# Nanobody variants against an alphaproteobacterial OB-fold protein

The target is an OB-fold domain-containing protein from Alphaproteobacteria.

Target sequence: MTIHSLAGDAVEDAGEGSIRFVTGQCQACGNRAFPMPPICSNCQSTDIVRKPVEAAGTVYSLTEVHVGPAEWHRPVRLAYVDLPDGLRVFGHWRGSVGIGTRVRARMGEVGKDAAGTHFTTYVFEPAEASDA

Starting nanobody: EVQLQASGGGLVQAGGSLRLSCAASRSLSSFILMGWYRQAPGKQRELVASITIDGSTMYPDSVKGRFAISRDNAENTVYLQMNSLKPEDTAVYYCNTFDLGFREFWGQGTQVTVSS

Co-folded model of the target and the binder:
């Protein structure tokens, strides 16, 4: 089984199946961004430092897309999630999730191509394990 | 590689309207999500509108009812219609997309300035 992560360097392992989002902070102006950019969108400085944060937040909005490429598991469940530091992250969701739900991201499968490659990325799910 | 070209910014009086355009170098059917963000000096970049491949739209409360995102698949262009503009809408506006492989692409910004 071939597995390909779509998240790349945007995430790092935090142990026990947890991940962190690798954000960037501009040292010239303090602007924050996710994923970490090579150039600050506010002041154009390249002095950006790596700031990993817990991949947890609150669902701002969510939707299901029923049309899309054959490689993606359908419906494609998508959400914007607000992090405590003010960043809004776009990603997949699963489980009992609605607007205002506290969520945490884990790596999960989101698709498979014809060659048998399984695609994974960060997927938001309810933060509490008791949410059975 | 995806290239996005945002245009249509400018100076406008409060209460006025502008329409921003984002021309894409690929068919819009190659994107699962297209959106508009803005960033004012000293503030974080914020989402102001998004539209999915199947046409679902989302707006934050700060612009809901005033801004409308749309697309023209024949022209490979995403639009942001901004009405009832306020000085607090002053910002650089950026379009972005996520392709079918969930890769994110950003365009160059276009300045919108709303005078009181």
């Amino acid at each position: 089984m071939t597995i390909h992560s779509l998240a790349g360097d945007a995430v790092e392992d935090a142990g026990e199946g947890s991940i962190r989002f690798v954000t960037g902070q501009c040292q010239a102006c303090g602007n924050r961004a996710f994923p970490m950019p090579p150039i600050c969108s506010n002041c154009q400085s390249t002095d950006i430092v790596r700031k990993p944060v817990e991949a947890a937040g609150t669902v701002y909005s969510l939707t299901e897309v029923h049309v899309g490429p054959a490689e993606w598991h359908r419906p494609v469940r998508l959400a914007y999630v607000d992090l405590p530091d003010g960043l809004r992250v776009f990603g997949h969701w699963r489980g009992s999730v609605g607007i205002g739900t506290r969520v945490r991201a884990r790596m999960g499968e989101v698709g498979k191509d014809a060659a048998g490659t399984h695609f994974t990325t960060y997927v938001f799910e309810p933060a509490e394990a008791s949410d059975a | 590689e995806v290239q996005l070209q945002a245009s249509g910014g400018g100076l406008v009086q409060a209460g006025g309207s502008l329409r921003l355009s984002c021309a894409a170098s690929r068919s819009l059917s190659s994107f699962i999500l297209m959106g508009w963000y803005r960033q004012a000096p000293g503030k974080q970049r914020e989402l102001v509108a998004s539209i999915t491949i199947d046409g679902s739209t989302m707006y934050p409360d700060s612009v809901k009812g005033r801004f409308a995102i749309s697309r023209d698949n024949a022209e490979n262009t995403v639009y942001l219609q901004m009405n009832s503009l306020k000085p607090e809408d002053t910002a650089v506006y950026y379009c972005n997309t996520f392709d079918l492989g969930f890769r994110e692409f950003w365009g160059q910004g276009t300045q919108v300035t709303v005078s009181s």

All structures and binding outcomes here are computed predictions, not measurements.

## CDR3 and the base of CDR2

The first variant changes phenylalanine 98 to tyrosine and leucine 100 to isoleucine in the nanobody's CDR3 (numbering is sequential along each chain). It is predicted to be deleterious relative to the starting design, which is the reference until something beats it. There, Phe98 lies against target Phe90, while Leu100 touches target Pro69 and makes a backbone hydrogen bond to target Trp72. The variant cannot be placed reliably, so a poorly accommodated hydroxyl or an awkward beta branch is only a guess.

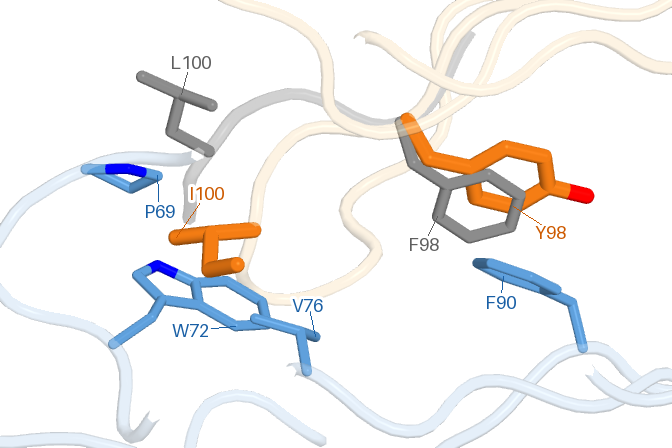
Phenylalanine 98 to tyrosine and leucine 100 to isoleucine laid onto the reference pose, with old side chains gray, new ones orange, and target Pro69, Trp72, Val76 and Phe90 blue. These views use one predicted model apiece and draw its polar contacts as dashes; the discussion ignores those that don't recur across predictions.

Changing serine 50 to histidine in CDR2 makes the modelled interaction much weaker. Ser50 sits against Tyr80, on a target strand. No dependable pose emerges for the variant, but this is a lone change, and a reasonable inference is that an imidazole ring needs more room than the site offers.

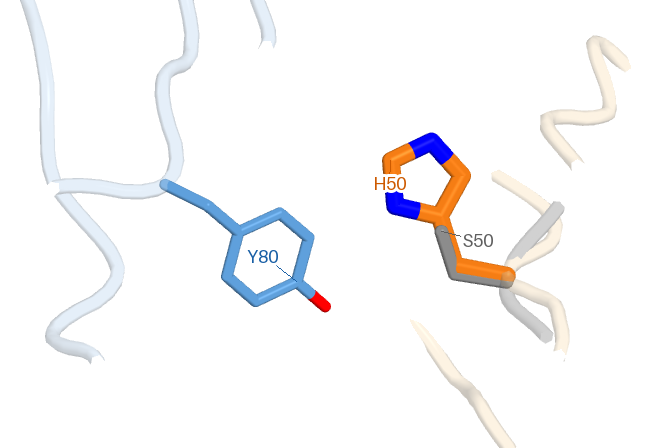
Serine 50 to histidine, beside target Tyr80.

Phenylalanine 98 to asparagine with phenylalanine 102 to isoleucine is predicted to be deleterious. Both original rings meet target Phe90, and Phe102 also reaches target Trp72, Gly91 and His92. The new contacts are uncertain, though removing both rings probably leaves this aromatic patch less well covered.

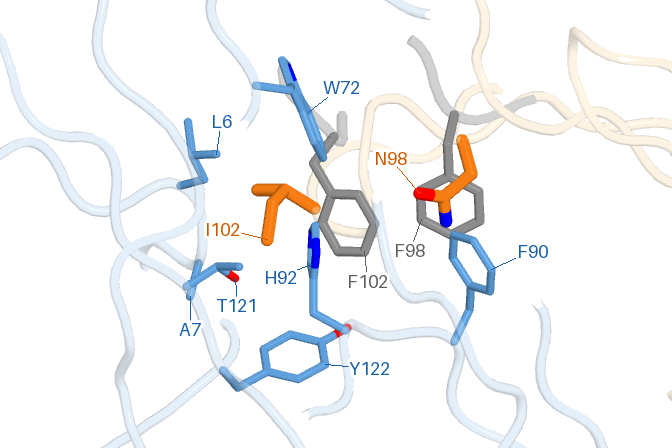
Phenylalanine 98 to asparagine and phenylalanine 102 to isoleucine, overlaid on the reference pose near target Trp72, Phe90 and His92.

With phenylalanine 31 to leucine in CDR1 and glutamate 104 to glutamine in CDR3, the modelled interaction gets stronger, and this variant becomes the reference. Position 31 has no consistent target contact before or after, and position 104 only grazes target Pro35 in either form. The pair removes a ring and a negative charge, but the contacts do not explain the gain.

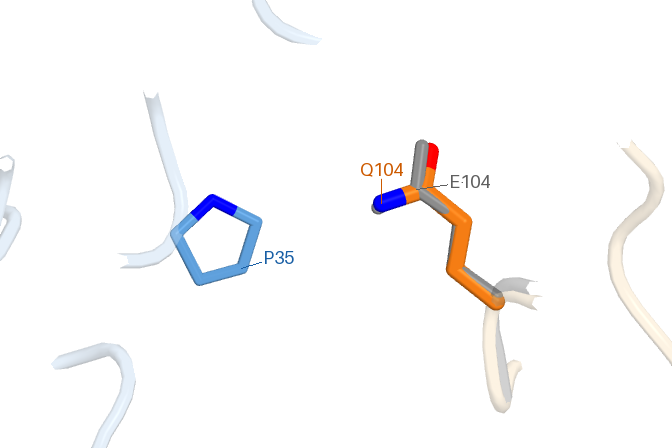
Glutamate 104 to glutamine, near target Pro35.

## CDR2 and the target strand around Val65

The next variant combines isoleucine 32 to glutamate in CDR1 with isoleucine 53 to valine and methionine 58 to phenylalanine in CDR2. It is predicted to be strongly deleterious. In the reference, Ile32 brushes target Val65 and Leu78, Ile53 brushes target Val65 and Val67, and Met58 rests on target Tyr60 and Tyr80. A charge beside nonpolar residues could be costly, as could a rigid ring replacing flexible methionine, but there is no trustworthy pose to check either idea.

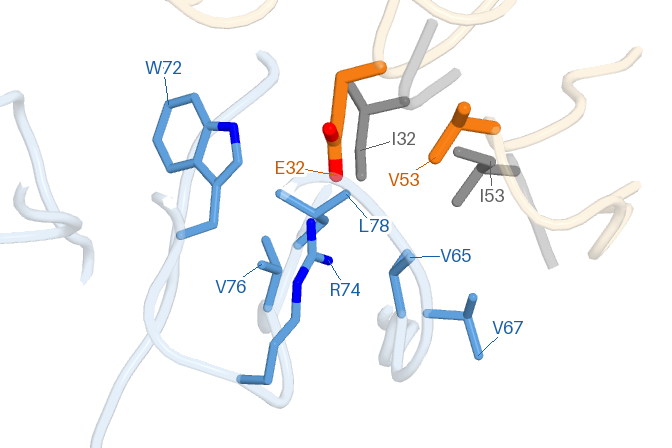
Isoleucine 32 to glutamate and isoleucine 53 to valine, with target Val65, Val67, Val76 and Leu78.

Aspartate 54 to arginine, phenylalanine 98 to serine and glycine 101 to phenylalanine together leave the modelled interaction far weaker. Asp54 ordinarily lies against target Val65 and Val67, Phe98 covers target Phe90, and Gly101 skims target Leu6 and Trp72. The variant's placement is unresolved. It removes a contacting ring, reverses a charge and adds bulk, any of which might matter.

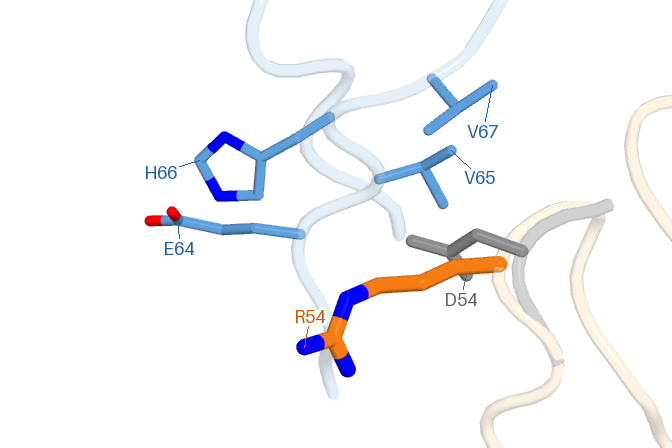
Aspartate 54 to arginine, superimposed on the reference pose beside target Glu64, Val65, His66 and Val67.

On its own, aspartate 54 to phenylalanine is predicted to be highly deleterious. Since Asp54 contacts target Val65 and Val67, a hydrophobic replacement might look suitable, yet the variant finds no convincing binding position. This suggests that the site needs aspartate's compact shape or its polarity, despite the nonpolar neighbours.

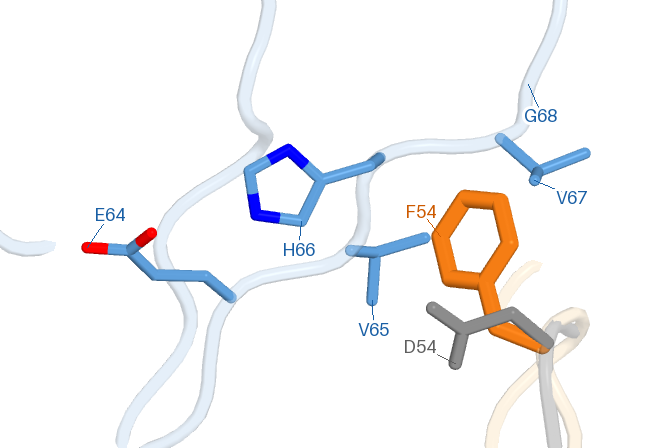
Aspartate 54 to phenylalanine, laid onto the reference pose along target Glu64 through Gly68.

When isoleucine 53 to tyrosine, aspartate 54 to serine and methionine 58 to phenylalanine are combined, the modelled interaction weakens sharply. The original residues span the target surface from Val65 and Val67 to Tyr60 and Tyr80, and where their replacements sit is unclear. Serine is small and polar, so either that is insufficient at position 54 or the added rings cause the loss.

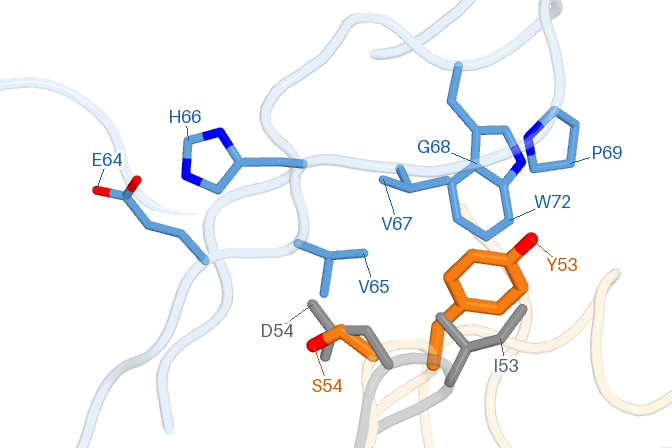
Isoleucine 53 to tyrosine and aspartate 54 to serine, facing target Val65, His66 and Val67.

## CDR3 and the surface from target Phe90 to Pro69

A variant carrying aspartate 99 to glutamine, phenylalanine 102 to methionine and glutamine 104 to leucine is predicted to be very deleterious. Asp99 has no regular partner on the target and Gln104 hardly reaches target Pro35, whereas Phe102 nestles among target Trp72, Leu78, Phe90 and His92. Position 102 is therefore a natural suspect, but without a reliable pose, a shift in loop shape is also possible.

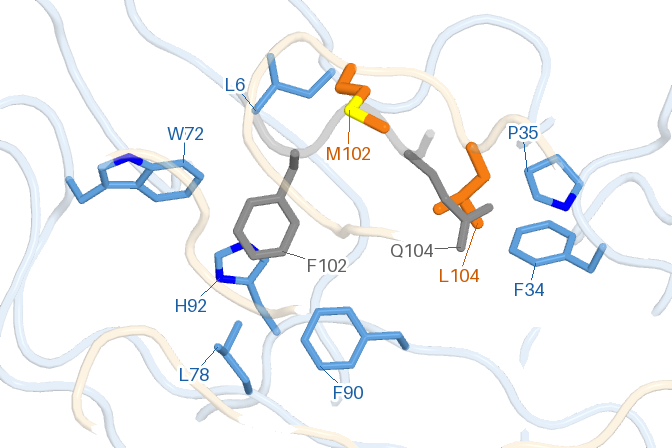
Phenylalanine 102 to methionine and glutamine 104 to leucine, overlaid on the reference pose with target Pro35, Trp72, Leu78, Phe90 and His92.

Threonine 52 to leucine, phenylalanine 98 to aspartate and aspartate 99 to serine make the modelled interaction much weaker. Thr52 in CDR2 contacts target Val65 in the reference, and Phe98 contacts target Phe90. The new arrangement is uncertain, but a carboxylate is probably a poor substitute in a contact between two rings.

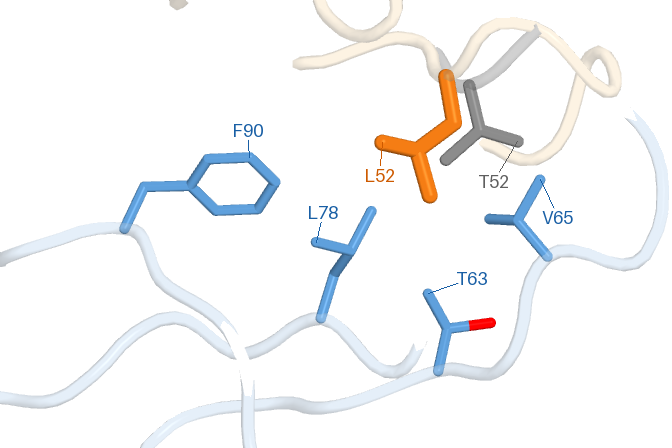
Threonine 52 to leucine, with target Thr63, Val65, Leu78 and Phe90.

Leucine 100 to phenylalanine, made alone, is predicted to be strongly beneficial. Leu100 touches target Pro69 and has a backbone hydrogen bond to target Trp72, while Phe100 spreads across target Gly68, Pro69 and Trp72. Elsewhere, binder Ile32 settles onto target Val76 and Leu78, and binder Phe102 loses its contact with target Trp72. A flat ring likely suits this loop because glycine, proline and tryptophan all offer surfaces it can lie against. This variant becomes the reference.

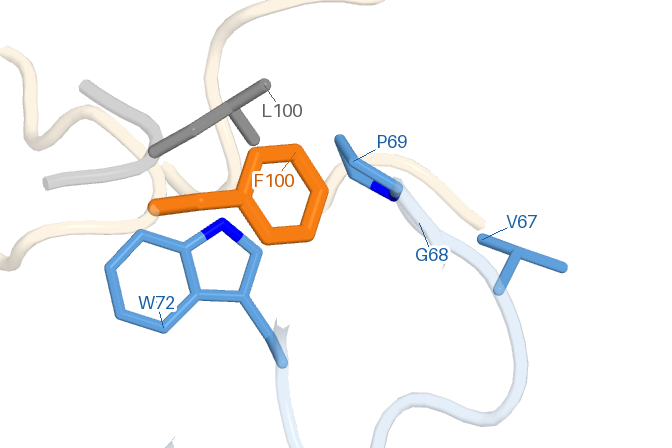
Leucine 100 to phenylalanine, at target Val67, Gly68, Pro69 and Trp72.

## CDR1 and its neighbours around target Tyr80 and Phe90

Pairing leucine 33 to tyrosine with threonine 52 to methionine greatly weakens the modelled interaction. Leu33 in CDR1 rests on target Phe90, and Thr52 on target Val65. Both replacements are larger, so crowding against the target's strands is plausible, although the variant's position is too uncertain to show it.

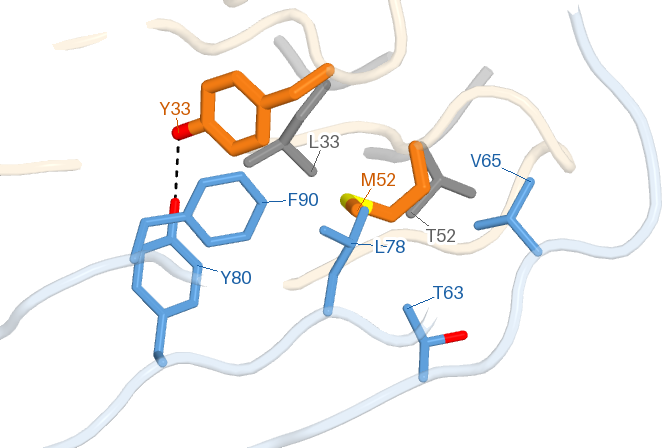
Leucine 33 to tyrosine and threonine 52 to methionine, near target Val65, Tyr80 and Phe90.

The combination of leucine 33 to tryptophan, methionine 58 to histidine and tyrosine 59 to tryptophan is predicted to be severely deleterious. In the reference, Leu33 meets target Phe90, Met58 meets target Tyr60 and Tyr80, and Tyr59 just reaches target Tyr60. No clear pose results. The bulky indoles may fit poorly, or histidine may fail to replace methionine's nonpolar contact.

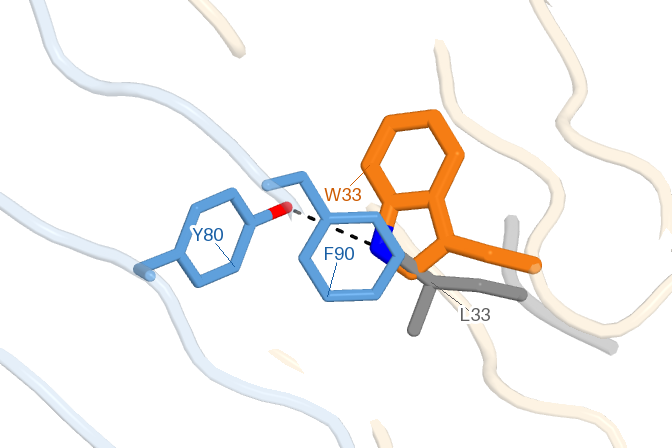
Leucine 33 to tryptophan, beside target Tyr80 and Phe90.

Leucine 33 to valine is predicted to be neutral, and the reference keeps its leucine. Valine retains the contact with target Phe90, so a shorter branched aliphatic side chain appears sufficient here.

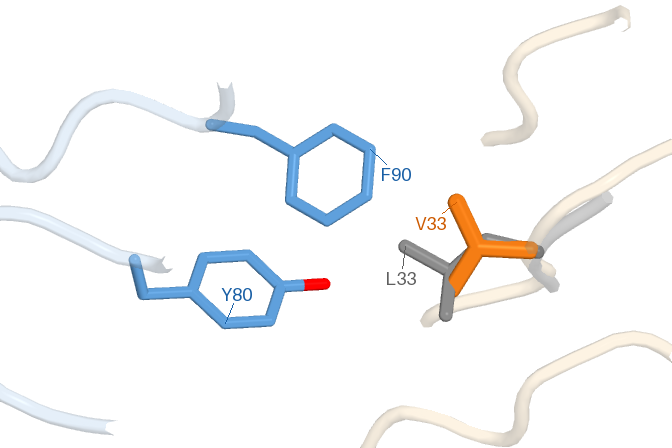
Leucine 33 to valine, beside target Tyr80 and Phe90.

With leucine 33 to tryptophan, glycine 101 to threonine and phenylalanine 102 to isoleucine, the modelled interaction gets far weaker. Trp33 still meets target Phe90, and Thr101 gains contact with target Leu6. However, Phe102 reaches target Val76, Leu78, Phe90, Gly91 and His92, and Ile102 keeps only His92.

In the binder's framework, Gln39 loses its hydrogen bond to target Ser41 and its contact with target Asn42, and Gln44 loses its bond to the backbone of target Arg32. A new hydrogen bond from binder Asp54 to the backbone of target His66 apparently does not compensate. These distant effects suggest that the whole nanobody sits differently.

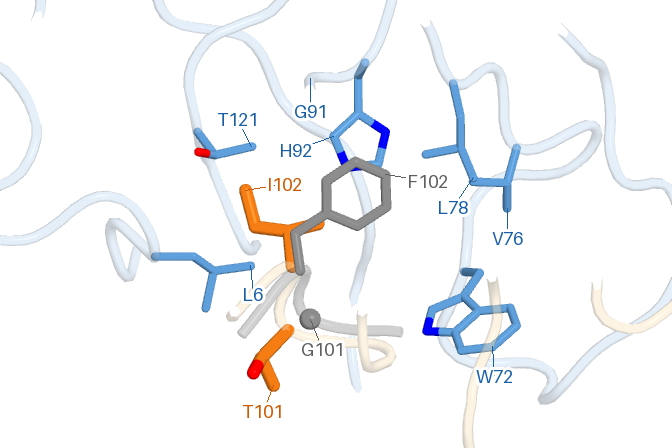
Glycine 101 to threonine and phenylalanine 102 to isoleucine, among target Leu6, Trp72, Leu78 and His92.

Isoleucine 32 to tyrosine, tyrosine 59 to arginine and phenylalanine 100 to leucine are together predicted to be strongly deleterious. Ile32 now lies against target Val65, Val76 and Leu78, while Tyr59 is peripheral. The new contacts cannot be assigned, but reverting position 100 removes the ring on target Gly68, Pro69 and Trp72. Given that ring's effect alone, this probably explains some of the loss.

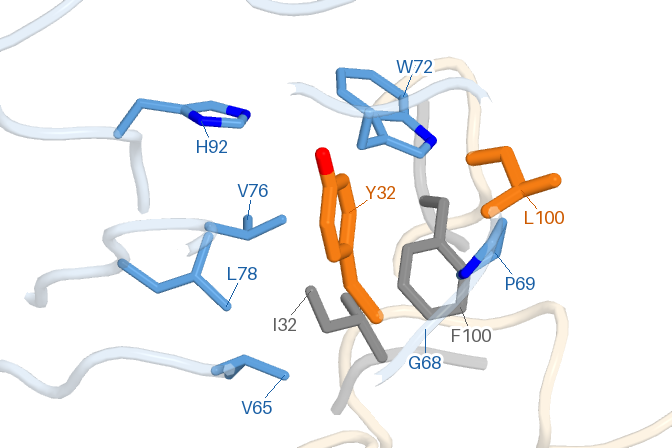
Isoleucine 32 to tyrosine and phenylalanine 100 to leucine, with target Val65, Pro69, Trp72, Val76 and Leu78.

After leucine 33 to isoleucine and aspartate 54 to phenylalanine, the modelled interaction is much weaker. The original residues contact target Phe90 and Val65 respectively, and the variant has no well-defined placement. Phe54 is the likelier cause, since it also produces a large predicted loss by itself.

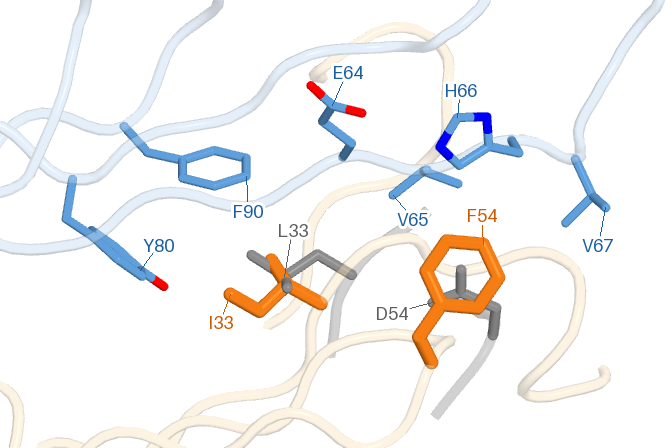
Leucine 33 to isoleucine and aspartate 54 to phenylalanine, with target Val65, His66, Tyr80 and Phe90.

Leucine 33 to isoleucine with glycine 101 to alanine and phenylalanine 102 to leucine is predicted to be beneficial, and all three are carried forward. Ile33 keeps target Phe90 and adds target Tyr80. Ala101 rests against target Leu6 and Trp72, which glycine only skims. Leu102 gives up target Val76 and Leu78 but holds target Phe90, Gly91 and His92, and binder Asp54 gains a hydrogen bond to the backbone of target His66. Modest aliphatic side chains may fill these spaces without crowding them, although no single change can take the credit.

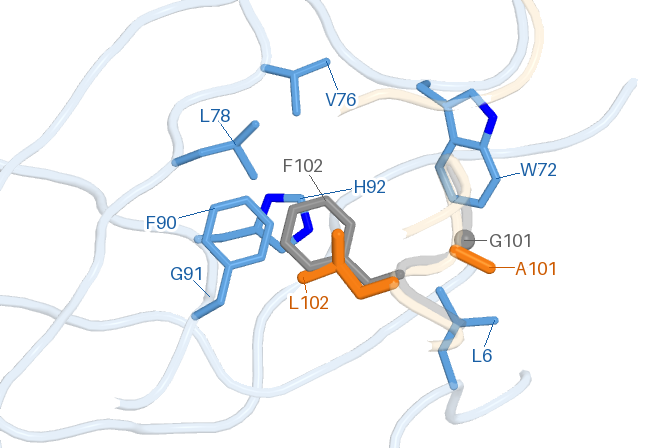
Glycine 101 to alanine and phenylalanine 102 to leucine, among target Leu6, Trp72, Phe90, Gly91 and His92.

## The whole interface

That variant is the best overall, with a modelled interaction far stronger than the starting nanobody's. It differs from the start at Leu31, Ile33, Phe100, Ala101, Leu102 and Gln104, and its interface is predicted with confidence.

Final nanobody: EVQLQASGGGLVQAGGSLRLSCAASRSLSSLIIMGWYRQAPGKQRELVASITIDGSTMYPDSVKGRFAISRDNAENTVYLQMNSLKPEDTAVYYCNTFDFALRQFWGQGTQVTVSS

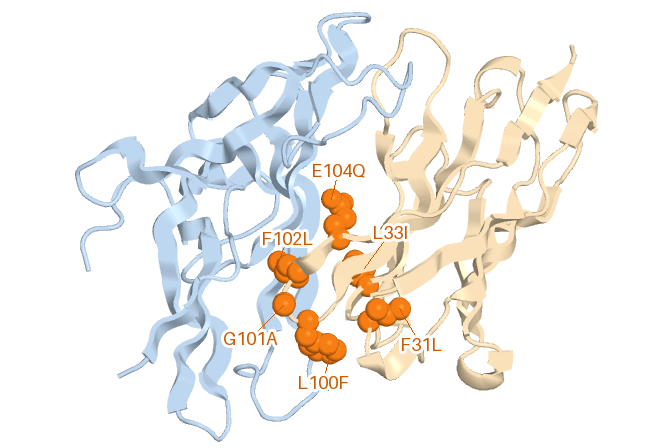
The final complex, with the target pale blue, the nanobody pale orange and side chains that differ from the start as orange spheres.

The predictions favor a binder that covers the target's aromatic and aliphatic surface with closely fitted nonpolar side chains. The clearest preference is phenylalanine at binder position 100, against target Gly68, Pro69 and Trp72. Around target Phe90, they favor a branched aliphatic residue at 33, phenylalanine at 98, and leucine or phenylalanine at 102, with a small residue at 101. Binder Ile32 covers target Val65, Val76 and Leu78, while Met58 spans target Tyr60 and Tyr80. Positions 32, 58, 98, 101 and 102 change only alongside others, so their preferences are less certain.

The predictions also favor keeping CDR2's compact polar residues: Ser50 hydrogen bonds to target Tyr80 and Asp54 to the backbone of target His66, while Thr52 joins nonpolar Ile53 against target Val65. The unchanged framework takes part too, with Leu47 on target Tyr80, and Gln39, Gln44 and Arg45 hydrogen bonding to target Asn31, the Arg32 backbone and Ser41 respectively.

The changes most clearly disfavored are histidine at binder position 50 and phenylalanine at 54. Combined variants also argue, less directly, against large aromatics at 33, longer side chains at 52, rings at 58, small polar residues at 98 and isoleucine at 102.